# Designing a minibinder for Endonuclease IV

The target is bacterial Endonuclease IV: MLLGSHVSMSGKKMLEGSAIEAHEYGETTFMIYTGAPQNTRRKSIEDLNITKGHEVMEKYGLSNIVVHAPYIINIANTTKPETFNLGVDFLQQEIERTQAIGAKDIVLHPGAHVGAGVDAGINKIIEGLNEVLTNDNNVRIALETMAGKGTEIGSLV

The starting minibinder is: MKLYRVKFFDENDKVVFDEIVDEDKVESIFLVPSPDVPEGYALVEIAPKSEEKRVIIPDGKIVPVKDVRKVRKEKIEL

Predicted starting complex, target first:
């Protein structure tokens, strides 16, 4: 069982700094944003310092990196197709960064309103997830909700 | 079945999370900031072992933590 928290990924060290911070906390895993959570601007994959990050992880026995998508992404938007399409496009790019980092999990706040039994927003989220979860990748999406006990959505993709 | 007692402590060594967890059913536990929780609180996300699914919904517990980076975590074998 892995214990972790959200660590910084910034400056020139990027993933190397993230792994060092997680080790300093005595953690065995960690979660990151791939850039600032307030926007969708991201460094190229070659600037994420992945090789040095992995060297630190191997040295200290860290594993199972989790990527958190920026919380400004909204794939539950049923009224503005442009906002939905931008969210899907960003998630496709975030999947590429997640795979390059060697992570398999992306945490997503799905949008303005998410919860069990909530109507049109859920259908839009399912539409967006079906667009980004393809046979070309093996990424898993964790839907971050406050609505209590987690459930599996086994009918998706 | 492999049981652990998992405790999280704030910067004042006050217990803010105390749960018995079955390692055969739980892959990871994360303490994270969340825009969905009130100020002065954080989210504990409990991820199940579910390698065959493309989408999961982790269990969530809200804990009173002002600064996520000052929380200590402890796993105790039972």
């Amino acid at each position: 069982m892995l214990l972790g928290s959200h660590v910084s990924m910034s400056g020139k060290k990027m993933l190397e700094g993230s792994a060092i911070e997680a080790h300093e906390y005595g953690e065995t895993t960690f979660m990151i944003y791939t850039g600032a959570p307030q926007n969708t601007r991201r460094k190229s994959i070659e600037d994420l310092n992945i090789t040095k990050g992995h060297e630190v992880m191997e040295k200290y026995g860290l594993s199972n990196i989790v990527v958190h998508a920026p919380y400004i992404i909204n794939i539950a938007n049923t009224t503005k197709p442009e906002t939905f399409n931008l969210g899907v496009d960003f998630l496709q790019q975030e999947i590429e960064r997640t795979q390059a980092i060697g992570a398999k999990d992306i945490v997503l706040h799905p949008g303005a309103h998410v919860g069990a039994g909530v109507d049109a927003g859920i259908n839009k989220i399912i539409e967006g997830l079906n667009e980004v979860l393809t046979n070309d990748n093996n990424v898993r999406i964790a839907l971050e909700t406050m609505a209590g006990k987690g459930t599996e959505i086994g009918s998706l993709v | 079945m492999k049981l652990y007692r998992v405790k999280f402590f704030d910067e004042n060594d006050k217990v803010v999370f105390d749960e018995i967890v079955d390692e055969d059913k739980v892959e990871s536990i994360f303490l994270v900031p969340s825009p969905d929780v009130p100020e002065g609180y954080a989210l504990v996300e409990i991820a199940p072992k579910s390698e065959e699914k493309r989408v999961i919904i982790p269990d969530g517990k809200i804990v009173p933590v002002k600064d996520v980076r000052k929380v200590r975590k402890e796993k105790i074998e039972l």

Every structure and outcome here comes from a model's predictions, not from an experiment.

Does changing binder arginine 54 to phenylalanine compromise predicted binding? Result: No, it strengthens it, and this variant becomes the baseline. Arg54, on the binder's fifth strand, touches target Leu133 and hydrogen-bonds with backbone around Asn137 and Ile141. Phe54 instead rests against target Leu129 and Ile141, greasy side chains that probably suit a ring better than a charge. The pose shifts, and binder Lys53 takes over some of the backbone bonds.

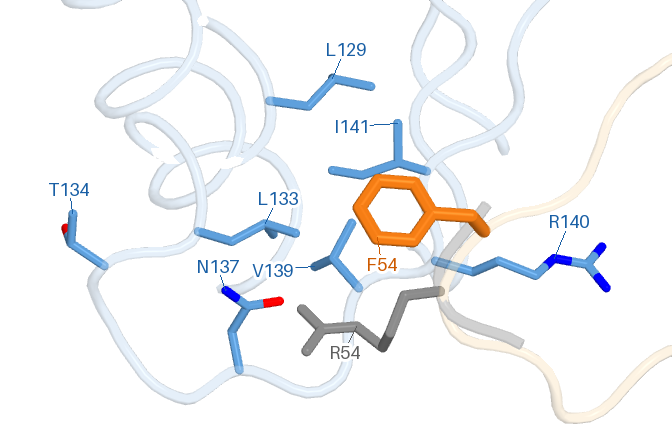
Arginine 54 to phenylalanine near target Leu129, Leu133 and Ile141, with the old side chain gray, the new one orange and target residues blue. Here and below, any dashes link polar atoms that lie close in one sampled model; a bond that most other predictions lack is treated as absent in the text.

Would you agree that changing phenylalanine 30 to leucine and arginine 69 to lysine makes a better binder? Result: Agree, it is predicted to bind far better, and both replacements join the baseline. On the binder's third strand, Leu30 meets the same target residues as the ring it replaces, including Phe30, Met31 and Val66, perhaps fitting more easily. In a binder loop, Lys69 keeps the contact with target Tyr25 and adds a salt bridge to Glu21. Either replacement could be responsible.

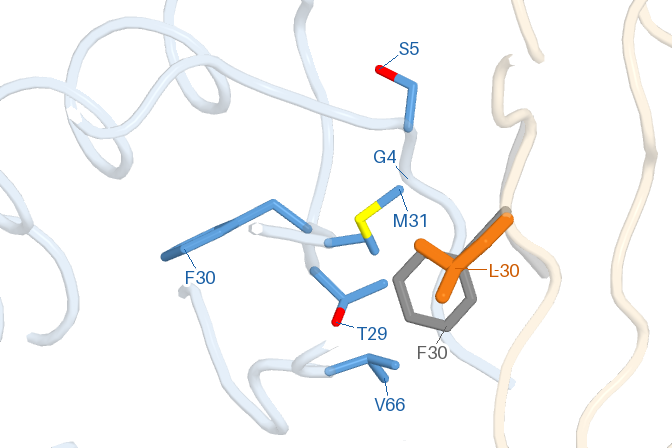
Phenylalanine 30 to leucine, with target Thr29, Phe30, Met31 and Val66.

Does isoleucine 62 to leucine damage binding to the target? Result: It does; predicted binding suffers badly, and the baseline stays. Ile62, on the binder's sixth strand, leans on target Met146, while Leu62 finds no lasting partner. The two are the same size, so shape probably matters: isoleucine branches nearer the backbone and tends to suit strands.

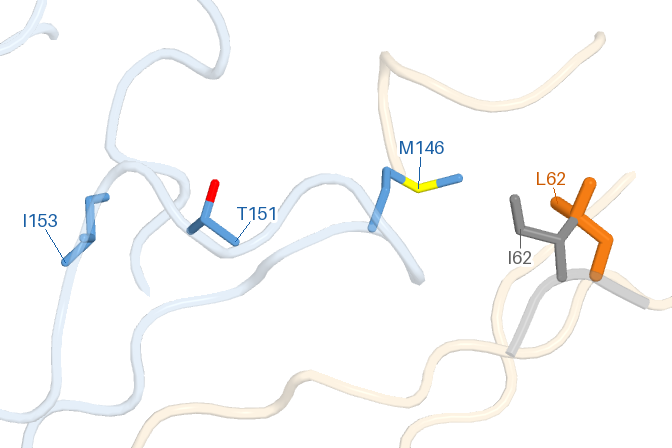
Isoleucine 62 to leucine, with target Met146, Thr151 and Ile153.

Do serine 28 to asparagine and phenylalanine 54 to arginine do anything to binding? Result: Yes, they weaken it greatly in the prediction, and neither is kept. On the third strand, Asn28 loses the serine's contact with target Leu2. Arg54 recovers its hydrogen bonds but gives up packing against target Leu129 and Ile141, and the pose moves. This agrees with the first variant, although Asn28 may share the blame.

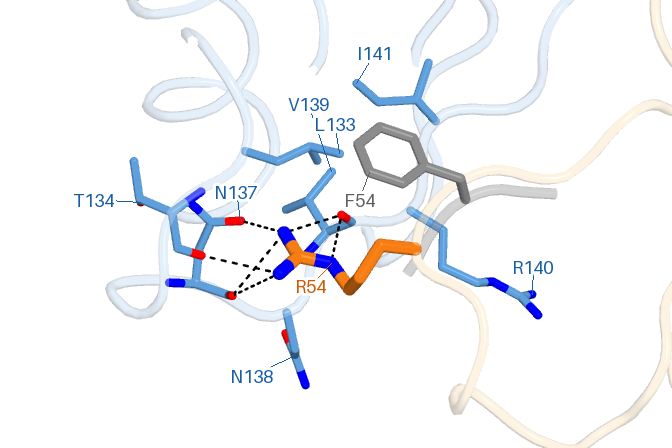
Phenylalanine 54 to arginine, with target Leu133, Asn137 and Ile141.

Is the variant with leucine 30 to phenylalanine and phenylalanine 54 to valine an upgrade or a downgrade? Result: A predicted downgrade, so the baseline holds. Binder Phe30 keeps the leucine's partners and adds target Ser5. Val54 touches target Leu143 instead of Leu129 and Ile141. Valine may be too short to span that patch, but its effect cannot be separated from the change at position 30.

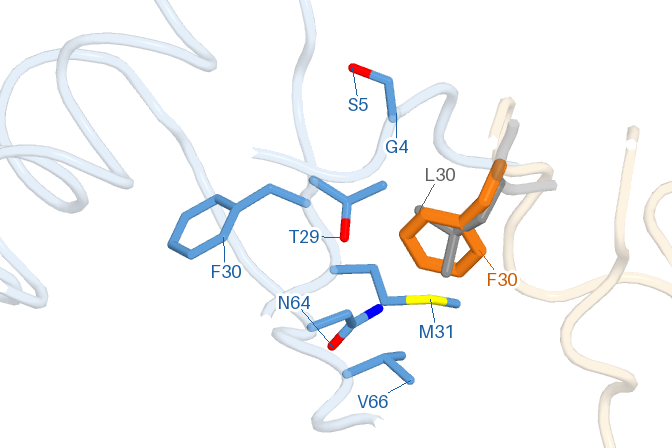
Leucine 30 to phenylalanine, with target Ser5, Phe30, Met31 and Val66.

Do serine 50 to tryptophan and phenylalanine 54 to histidine compromise binding? Result: Yes, modelled binding is weaker, and both are dropped. In a binder loop, Trp50 trades a backbone hydrogen bond to target Arg140 for packing against Lys104, Val139 and Arg140. His54 touches target Leu133 and pairs with the Ile141 backbone, but loses the phenylalanine's packing. A smaller, polar ring may suit this greasy site less well.

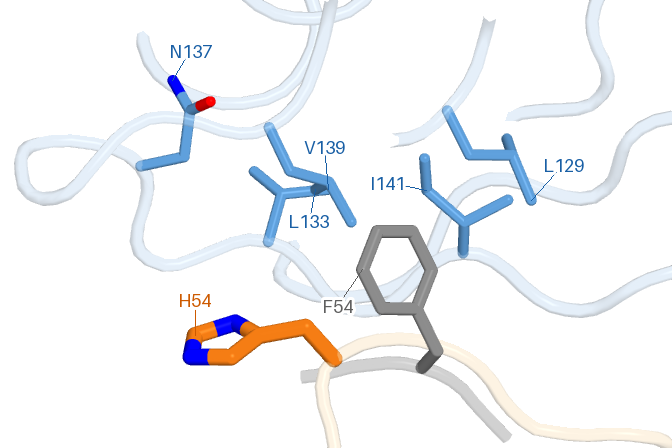
Phenylalanine 54 to histidine, with target Leu129, Leu133 and Ile141.

Is it fair to claim that glutamate 27 to aspartate with proline 35 to glycine makes a better binder? Result: No; it is predicted to bind far worse and is set aside. In the baseline, third-strand Glu27 bonds to target Asn64 and the Leu2 backbone, while loop residue Pro35 sits against target Tyr71. The variant cannot be placed with confidence. A shorter acid or a floppier loop could each be the cause.

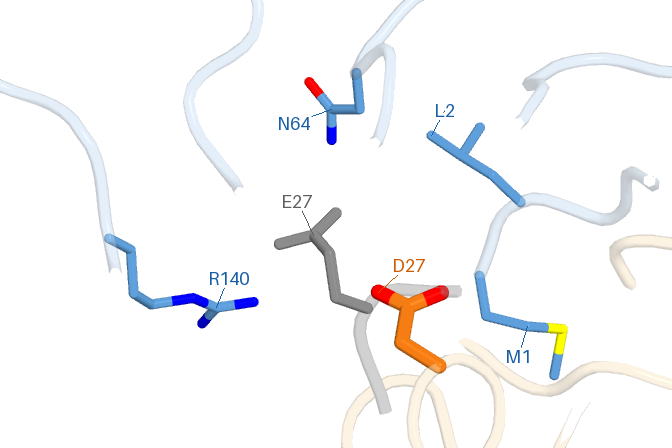
Glutamate 27 to aspartate, with the variant overlaid on the baseline pose near target Leu2, Asn64 and Arg140.

Do leucine 30 to phenylalanine and phenylalanine 54 to arginine damage binding? Result: They do, severely, according to the model, and the baseline stands. Binder Phe30 has the same partners as the leucine. Arg54 again swaps packing on target Leu129 and Ile141 for largely polar contacts, and the pose shifts. Those added hydrogen bonds apparently do not make up for what is lost.

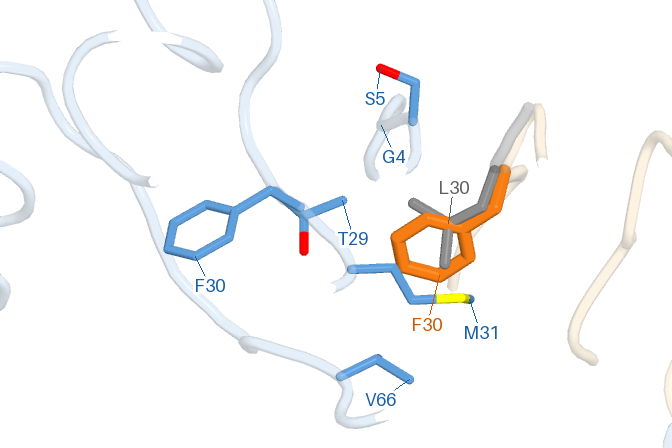
Leucine 30 to phenylalanine, with target Gly4, Phe30, Met31 and Val66.

Do aspartate 36 to isoleucine and serine 50 to tyrosine affect binding at all? Result: Yes, predicted binding falls sharply, and neither is carried forward. Both sit in binder loops, where Asp36 grazes target Met146 and the Ser50 backbone bonds to target Arg140. The variant has no reliable pose to inspect. These loops may prefer small polar residues to bulky ones.

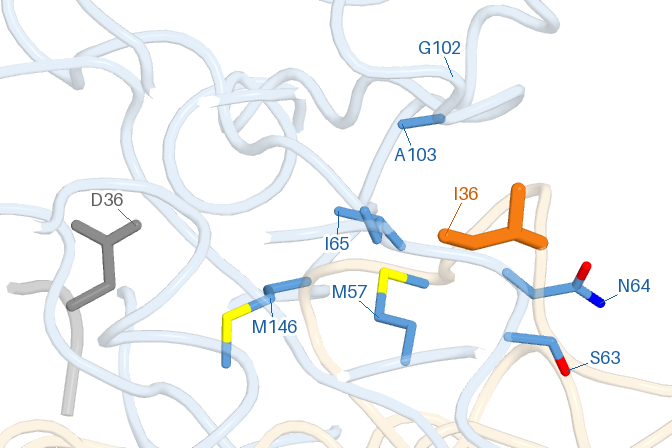
Aspartate 36 to isoleucine, with the variant overlaid on the baseline pose and target Asn64, Ala103 and Met146 among the residues drawn.

Are glutamate 45 to glutamine and lysine 53 to leucine, together, an upgrade or a downgrade? Result: A downgrade in the model, so both are discarded. On the fourth strand, Gln45 removes a like-charge pairing with target Glu144, but also loses a hydrogen bond to His68 and only brushes Val107. Loop residue Leu53 touches target Leu156 and abandons the lysine's bonds to Asn137, Val139 and Ile141. Losing that anchoring may outweigh any relief from repulsion.

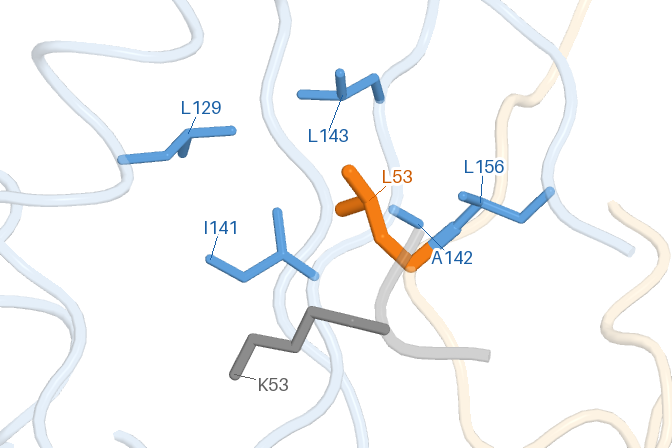
Lysine 53 to leucine, with the baseline overlaid on the variant's pose near target Ile141, Leu143 and Leu156.

Do leucine 31 to methionine and leucine 43 to isoleucine compromise binding? Result: Yes, it is expected to be much weaker, and the baseline is unchanged. Binder Leu31 pairs its backbone with target Gly4 and His6, and fourth-strand Leu43 lies against target Glu144 and Met146. The model finds no convincing arrangement for the variant, so contacts cannot show why such mild replacements cost so much.

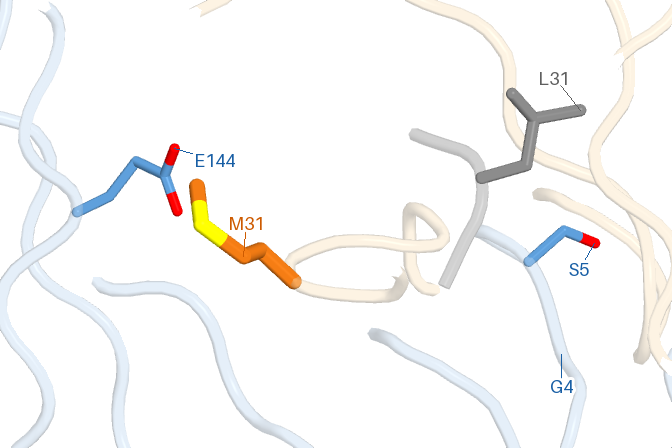
Leucine 31 to methionine, with the variant overlaid on the baseline pose near target Gly4, Ser5 and Glu144.

Would you agree that valine 37 to lysine makes a better binder? Result: Disagree; predicted binding is about equal, and the valine stays. In its binder loop, Val37 only skims target Met146, and Lys37 is just as peripheral beside Met146 and Gly148. So little contact probably leaves room for a charge.

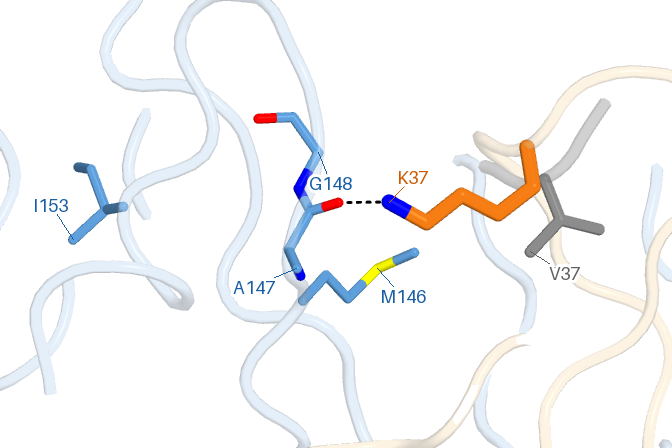
Valine 37 to lysine, with target Met146, Ala147 and Gly148.

Do valine 32 to glutamine and phenylalanine 54 to tyrosine damage binding? Result: They do; computed binding suffers heavily, and neither is adopted. Third-strand Val32 normally nestles against target Met31 and His68, and Phe54 against target Leu129 and Ile141. The variant's placement is uncertain. Both replacements bring polar groups to packing sites, which may be costly at either one.

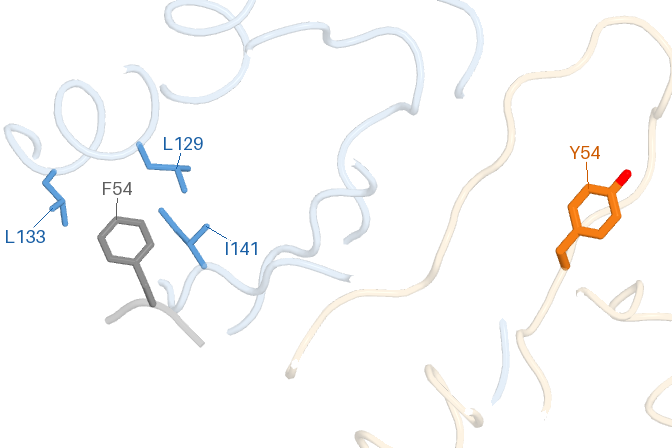
Phenylalanine 54 to tyrosine, with the variant overlaid on the baseline pose near target Leu129, Leu133 and Ile141.

Do alanine 47 to phenylalanine and valine 68 to isoleucine do anything to binding? Result: Yes, they strengthen predicted binding, and both enter the baseline. On the fourth strand, Ala47 hardly reaches target Arg140, whereas Phe47 extends to the nonpolar target side chains Val66 and Val107. Loop residue Ile68, like the valine, only grazes target His6. The new ring is the likelier contributor, though it is not tested alone.

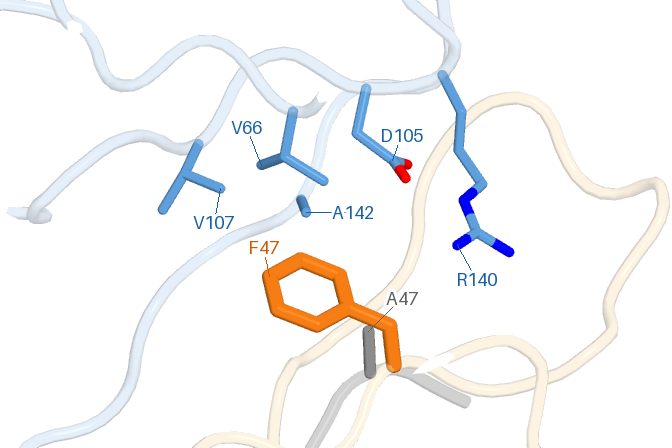
Alanine 47 to phenylalanine, with target Val66, Val107 and Arg140.

Is the variant with serine 28 to glycine and aspartate 59 to leucine an upgrade or a downgrade? Result: Neither; it is a predicted sideways move and is not kept. Binder Gly28 loosens the contact with target Leu2. Loop residue Leu59 loses the aspartate's side-chain bond to target Thr145 and its contact with Ala147, but retains the backbone bond to Thr145 and packing on Met146. Those surviving contacts may be enough.

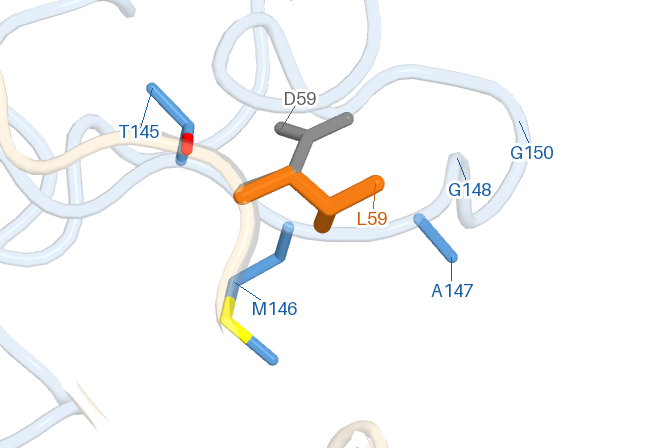
Aspartate 59 to leucine, with target Thr145, Met146 and Ala147.

Do glutamate 27 to phenylalanine and lysine 69 to arginine compromise binding? Result: Yes, drastically in the prediction, so the baseline remains. Binder Glu27 bonds to target Leu2 and Asn64 and now forms a salt bridge with Lys104, while binder Lys69 rests on target Tyr25. The pose shifts, and neither new residue holds a consistent contact. A ring cannot replace the acid's polar interactions, which may explain part of the loss.

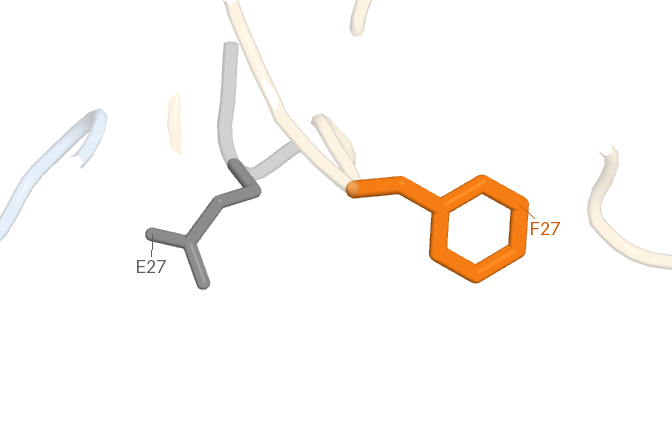
Glutamate 27 to phenylalanine, with the baseline overlaid on the variant's pose and no target residue close enough to draw.

Is it fair to claim that phenylalanine 54 to tryptophan makes a better binder? Result: No; the two are modelled as about equal, and the phenylalanine stays. Binder Phe54 now touches target Leu129, Leu133, Ile141 and Leu143. Trp54 keeps the last two and trades the others for Ile126. The patch seems to accept either large hydrophobic ring.

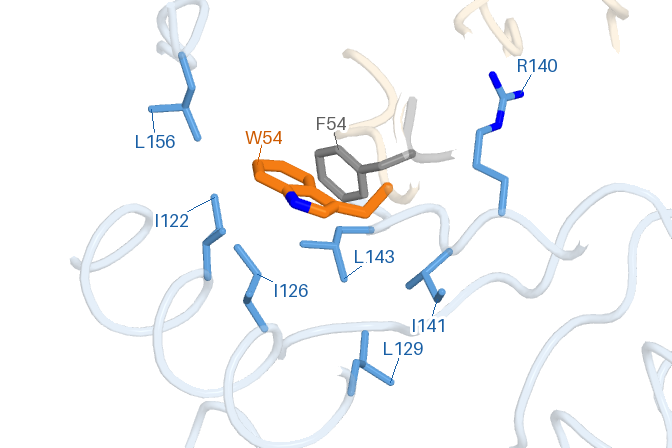
Phenylalanine 54 to tryptophan, with target Ile126, Leu129, Ile141 and Leu143.

The best design carries Leu30, Phe47, Phe54, Ile68 and Lys69. It has a confidently modelled interface and is predicted to bind far better than the start: MKLYRVKFFDENDKVVFDEIVDEDKVESILLVPSPDVPEGYALVEIFPKSEEKFVIIPDGKIVPVKDIKKVRKEKIEL

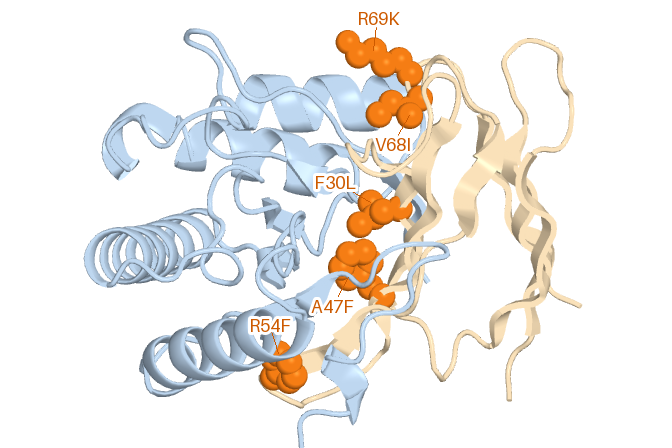
The final complex, with the target pale blue, the binder pale orange and side chains that differ from the start as orange spheres.

For this target, the predictions favor a binder that pairs backbones along two exposed strands: binder residues 27, 29 and 31 with target Leu2 to His6, and binder residues 53, 55 and 57 with target Ile141 to Thr145. Hydrophobic side chains fill in around them. The clearest preferences are phenylalanine or tryptophan at binder position 54, facing the patch around target Ile141 and Leu143, and isoleucine at 62. Leucine at 30 and phenylalanine at 47, both against target Val66, are also favored, although each arrives with a second replacement.

Around that core, the predictions favor keeping binder Glu27 near target Asn64 and Lys104, Lys53 near target Asn137, and Lys69 near target Tyr25. Binder positions 37 and 59 look more forgiving. The predictions argue against arginine at 54 and leucine at 62. Less certainly, since the evidence comes from paired replacements, they discourage small or more polar residues at 54, bulky rings at 50, and changes to the binder's third strand at 27, 31 and 32.